Designing a minibinder against a DUF1844 protein

The target was a DUF1844 domain-containing protein from unclassified Deltaproteobacteria, possibly just one domain of it. Its site combined helical surfaces with neighboring loops.

Target sequence: MGKGPPSLGAPRFLDLVHSLQMGAMVGLGMIQGPGGKRPPVDLPGAKDAIDLLGVLQEKTKGNLTKEEEDVLREGLYHLRMGYMALMNAPPAGHEKGGNQR

Starting binder, 66 residues: SMIFFKAMVKLFSIAYQNGASMRLLTRYLNKVFELKREYKENPGAMTEEEVEEKLEEIIEELEAAL

This is the structural model for those sequences.
């Protein structure tokens, strides 16, 4: 970085959050690369990223703007739902009704 | 609603495919969250279709920046 005045555009908390969100989404198979190539599902890696977001939420409690808190909360909600859906999916040929009642 | 989440997933996908910086990605994700807040705080000011059009504009802006 430059040797001049401190950067007023320094990295933001949300850049960190979105980096972890991207890692989780890649692991959950939610996003694709060019040409339709999707990275292989990596549930342990996705769980690691989701768990780190949870640590961030706990360690920053009471210290976030409303916008930052909402982004983190909503991100965790969607990622956890996606993880649980994949974790609880039955093997091929066996359907669980675990998403009901 | 799901339209905002779907737009965010699309922005993440574009950023991933193009190796965009987190700073650039965050700028466009912030636009989605701002639109979501505006939509919720001003009931009736925009139809869902109008919101979808604005979301597409945000997505196209990221594509053009890359």
């Amino acid at each position: 970085m430059g040797k001049g005045p401190p950067s007023l555009g320094a990295p933001r908390f949300l850049d960190l959050v979105h980096s972890l969100q991207m890692g989780a989404m890649v692991g959950l198979g939610m996003i694709q690369g060019p040409g339709g190539k999707r990275p292989p599902v990596d549930l342990p890696g996705a769980k690691d990223a989701i768990d780190l977001l949870g640590v961030l939420q706990e360690k920053t409690k009471g210290n976030l703007t409303k916008e930052e808190e909402d982004v983190l909360r909503e991100g965790l909600y969607h990622l956890r739902m996606g993880y649980m859906a994949l974790m609880n999916a039955p093997p091929a040929g066996h359907e669980k009704g675990g998403n009901q009642r | 609603s799901m339209i905002f989440f779907k737009a965010m997933v699309k922005l993440f996908s574009i950023a991933y495919q193009n190796g965009a910086s987190m700073r650039l990605l965050t700028r466009y994700l912030n636009k989605v969250f701002e639109l979501k807040r505006e939509y919720k705080e001003n009931p009736g000011a925009m139809t869902e279709e109008e919101v979808e059009e604005k979301l597409e504009e945000i997505i196209e802006e990221l594509e053009a920046a890359l």

The binder's first helix lay against target H18, M22, M25, H78 and a loop around I31. Its second helix ran past target D15 and H18 toward E67, V71 and E74. All structures and binding outcomes here were computed predictions, not experimental measurements. Each candidate was compared with the template, the best design so far, and mutations always refer to the binder.

1. S13L/Q17E was strongly disfavored by the calculation. Binder S13 had rested on target I31, while Q17 had hydrogen-bonded to the backbone of target Q32. No reliable pose emerged, so crowding or added charge beside this loop remained only possible explanations.

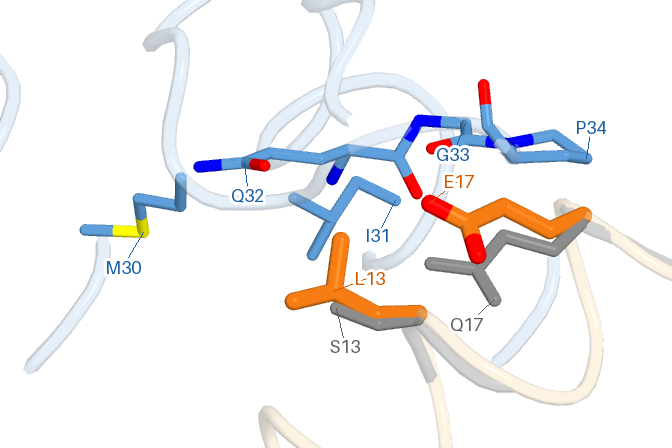
S13L/Q17E overlaid on the template's pose near target I31, Q32 and G33, with old side chains gray, new ones orange and target residues blue. The close-ups each come from a single predicted structure, whose polar contacts are dashed; the text follows the consensus of the predictions, so the two can differ.

2. S13K/A15L came out far behind in the prediction. Longer side chains replaced the serine at target I31 and an alanine that had only grazed target M22. Either might have lacked room, but the binder could not be placed with confidence.

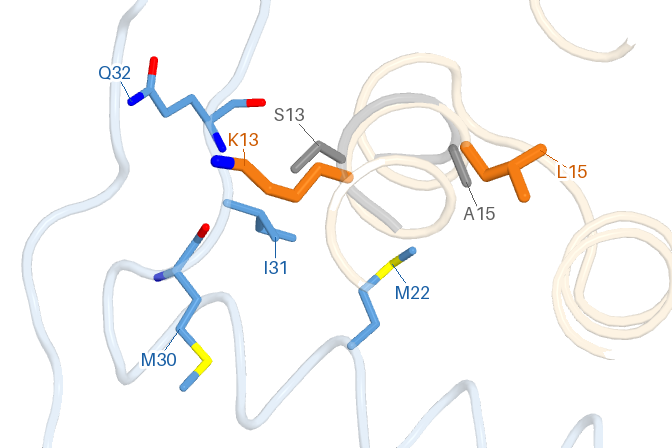
S13K/A15L overlaid on the template's pose near target M22 and I31.

3. The calculation heavily disfavored S13D/M22Q. Binder M22 had lain across target D15, H18, S19 and M22. Glutamine made that position polar, and aspartate brought charge toward target I31. Both plausibly weakened nonpolar packing, though no dependable pose was available to check.

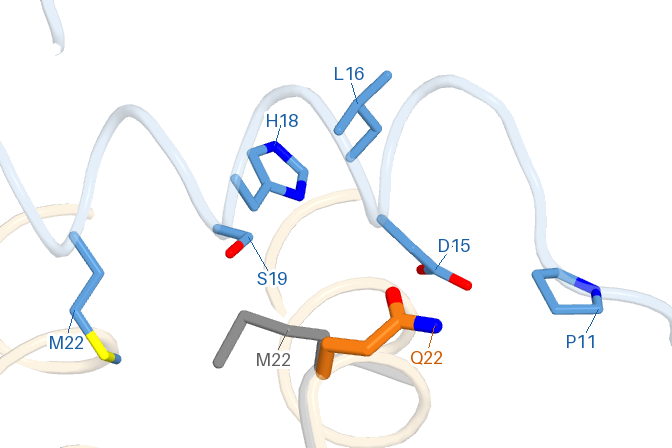
M22Q overlaid on the template's pose near target D15, H18, S19 and M22.

4. Y16T/L29M came out behind in the prediction. The binder's tyrosine had spanned target M22, V26, I31, Q32, G33 and P39, whereas threonine merely brushed M22 and I31. Binder Q17 also left target G33. Since the new methionine kept leucine's contact with target H18, losing the broad ring seemed the likelier cost.

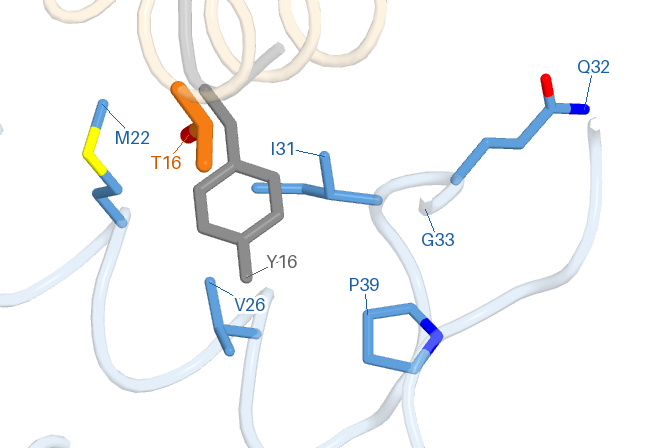
Y16T beside target M22, V26, I31 and P39.

5. V9F/S13W was disfavored by a wide computed margin, and its placement was uncertain. Binder V9 had lightly touched target M25, M30 and I31, close to where S13 sat. Two new aromatic rings may have overfilled that space.

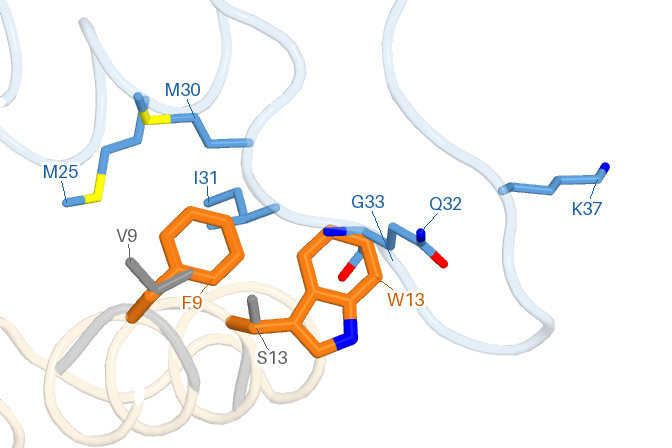
V9F/S13W overlaid on the template's pose near target M25, M30 and I31.

6. S13I/M22R fell far behind in the prediction, with no trustworthy pose. Isoleucine might have suited target I31, and arginine target D15, but the pairing gave no sign of either benefit. Nonpolar, basic and acidic replacements for binder S13 had now all accompanied a lost pose, though always alongside another mutation.

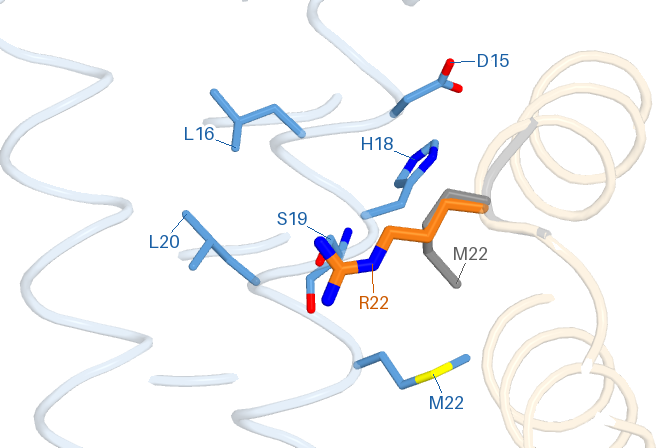
M22R overlaid on the template's pose near target D15, H18 and M22.

7. F12W/N30I was strongly disfavored by the calculation. Tryptophan kept phenylalanine's contacts with target H18, Q21, M22 and M25 and added I31. Isoleucine packed against target L14, which asparagine had scarcely reached. Binder V9 and T26 also gained packing, on target M25 and L14 respectively. These added contacts left the setback unexplained.

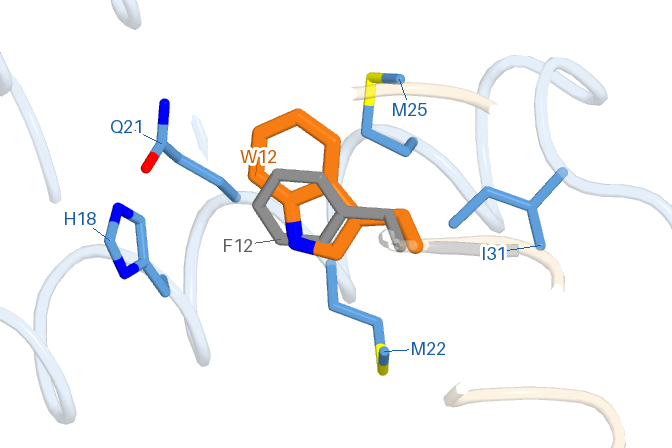
F12W among target H18, Q21, M22, M25 and I31.

8. The prediction put Q17E/M22K far behind. Glutamate gave up target Q32 and G33 for P34; unlike glutamine, its side chain could not donate a hydrogen bond to a backbone carbonyl. Lysine kept target D15 and S19 but lost H18 and M22, without forming a salt bridge. Both mutations thus gave up established contacts.

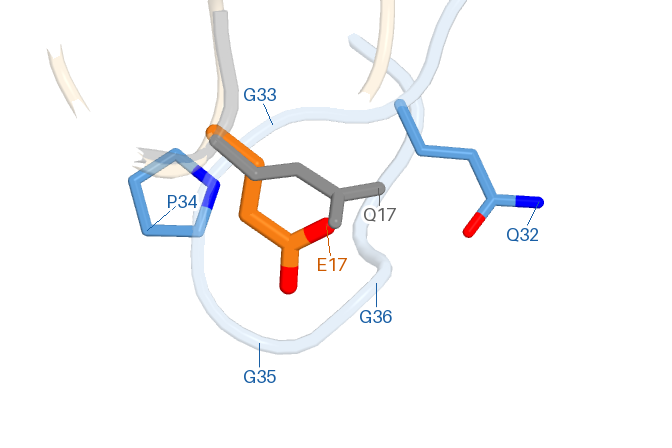
Q17E beside target Q32, G33 and P34.

9. M22L/R37I was disfavored by the calculation. Leucine, although nonpolar, also lost target H18 and M22, suggesting that methionine's flexible shape mattered as well as its hydrophobicity. Isoleucine removed binder R37's salt bridge to target E67 and found no steady partner, so either change could have been responsible.

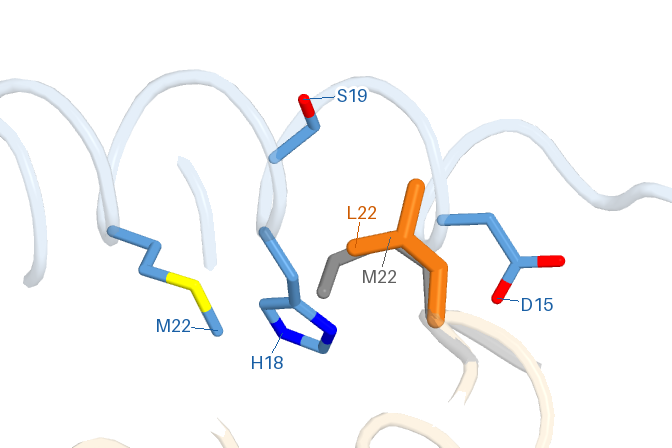
M22L beside target D15, H18, S19 and M22.

10. F33I/R37N trailed the template by a large margin in the prediction. Binder F33 had covered target V71, while isoleucine instead met E74. Asparagine lost the salt bridge to target E67, and binder Y16 left target P39. Giving up both a ring and a charge may have loosened the second helix's hold.

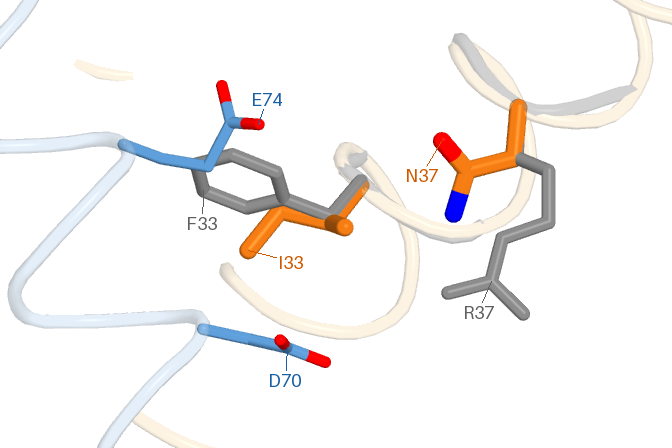
F33I/R37N near target D70 and E74, with the old binder overlaid on the new pose.

11. F5Y/A15M came out behind in the prediction. Tyrosine rested on target H78 as phenylalanine had, and methionine touched target M22 as faintly as alanine had. The added hydroxyl and longer chain found no new partners, but the contacts did not explain the decline.

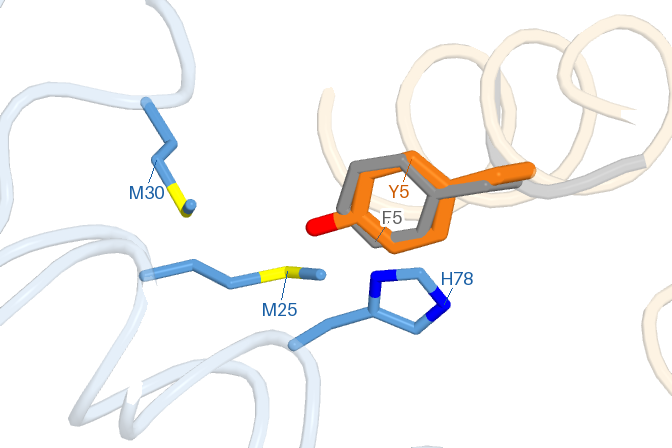
F5Y near target M25, M30 and H78.

12. F5W/E52K was favored by the calculation and became the template. Tryptophan kept target H78 and extended to M25, M30 and L79, a nonpolar patch suited to its larger ring. Position 52, on the binder's third helix, had no steady target contact before or after, so W5 was the likelier contributor, though it was not tested alone. Binder R37 gained a salt bridge to target D70, and R23 moved away from the like-charged target R12. Binder Q17 lost its hydrogen bond to target Q32.

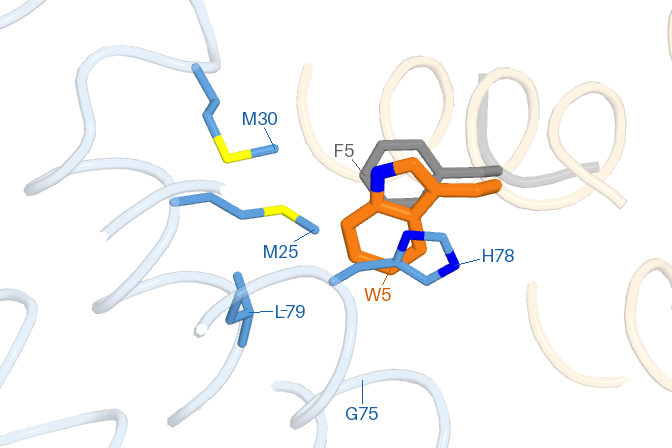
F5W among target M25, M30, H78 and L79.

13. Q17H/R37A came out behind the new template in the prediction. Histidine exchanged packing on target Q32 and G33 for a hydrogen bond to the G33 backbone and contact with G35. Alanine removed an unfavorable approach to target K66, but also the salt bridge to D70. The losses apparently outweighed the gains.

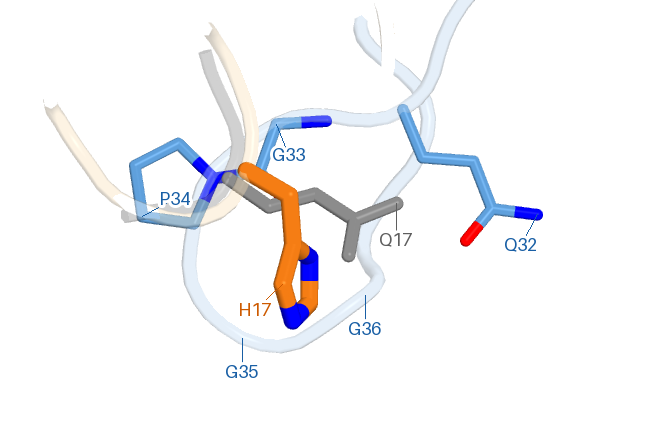
Q17H beside target Q32, G33 and G35.

14. The calculation disfavored M22R/F33I. Arginine only skimmed target D15 and S19, abandoning methionine's packing on H18 and M22. Isoleucine met target E67 and V71 rather than V71 and E74. Binder T26 lost its hydrogen bond to target H18, R37 lost target D70, and R23 again neared target R12. The disturbance seemed to extend along the second helix.

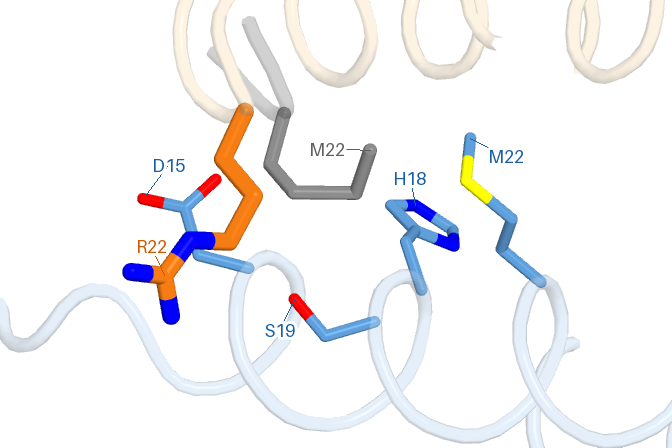
M22R beside target D15, H18, S19 and M22.

15. N30R/E49G came out ahead in the prediction and was carried forward. Where asparagine had hardly touched target L14, arginine packed against it and formed a salt bridge with target E67. Its long aliphatic stem and charged tip suited these adjacent nonpolar and acidic residues. Binder position 49 had no steady target contact in either form, making R30 the probable, though not isolated, cause. The gain came despite binder R23 approaching target R12.

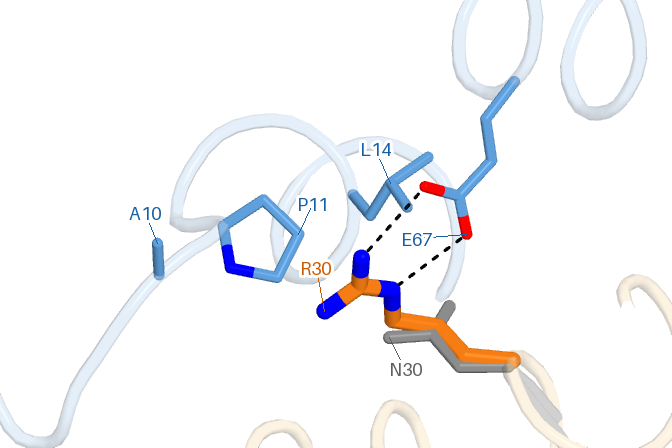
N30R beside target L14 and E67.

16. Y16M/Q17N was heavily disfavored by the calculation, leaving no credible pose. Methionine removed the ring that had linked target M22 and V26 with the loop, and asparagine shortened the side chain lying on target Q32 and G33. As with Y16T, the result was consistent with a need for tyrosine's broad surface.

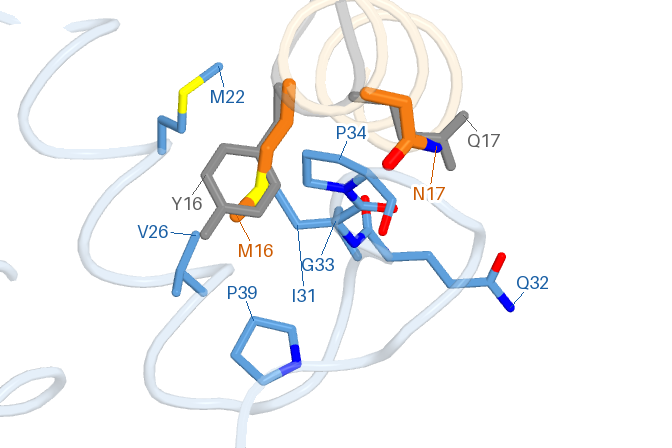
Y16M/Q17N overlaid on the template's pose near target V26, I31, Q32 and P39.

17. The prediction placed Q17Y/L25M behind the template. Tyrosine added target I31 and P34 to glutamine's contacts and hydrogen-bonded to the backbone of target K37. Methionine packed on target H18 and M22, where leucine had only grazed M22. However, binder W5 lost target M30 and L79, and S13 lost target I31. Local gains may have displaced more valuable packing.

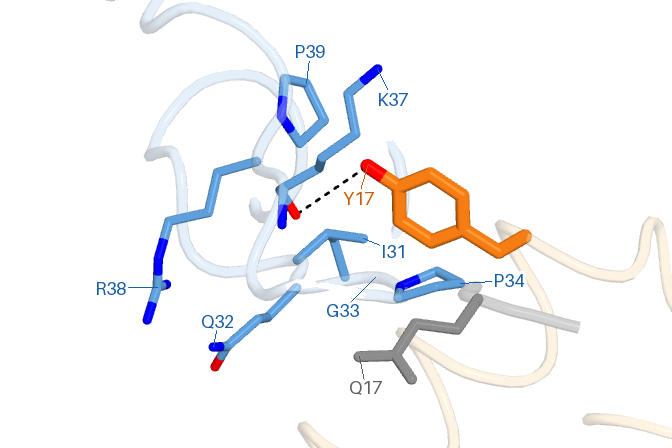
Q17Y beside target I31, Q32, P34 and K37.

The best design overall was candidate 15, carrying F5W/N30R/E49G/E52K. It came out ahead of the start in the prediction, with a confidently modelled interface.

Final binder: SMIFWKAMVKLFSIAYQNGASMRLLTRYLRKVFELKREYKENPGAMTEGEVKEKLEEIIEELEAAL

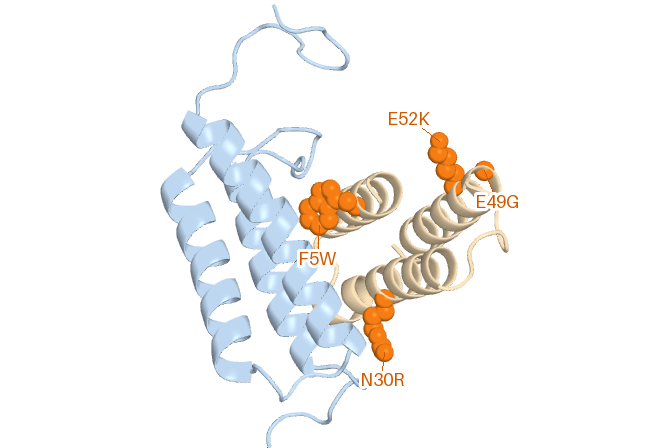
The final complex, with the target pale blue, the binder pale orange and side chains differing from the start as orange spheres.

On the binder's first helix, the predictions favored large rings in specific places: W5 against target M25, M30, H78 and L79, F12 against H18, Q21, M22 and M25, and Y16 between the target's helix and loop. They also favored keeping small S13 at target I31 and neutral Q17 along Q32 and G33.

On the second helix, they favored flexible, nonpolar M22 across target H18 and M22, and a long, basic R30 reaching target L14 and E67. Binder F33 supplied a ring over target V71, K36 paired with target E74, and T26 hydrogen-bonded to target D15 and H18, although the last two binder positions were never varied. Every candidate lacking binder R37 fell behind in the prediction, even though its salt bridge was absent from the final model.

Because mutations came in pairs, these preferences remained inferences. The predictions argued against enlarging or charging binder position 13, replacing M22, removing the rings at 16 or 33, and adding contacts at the expense of the packing around W5.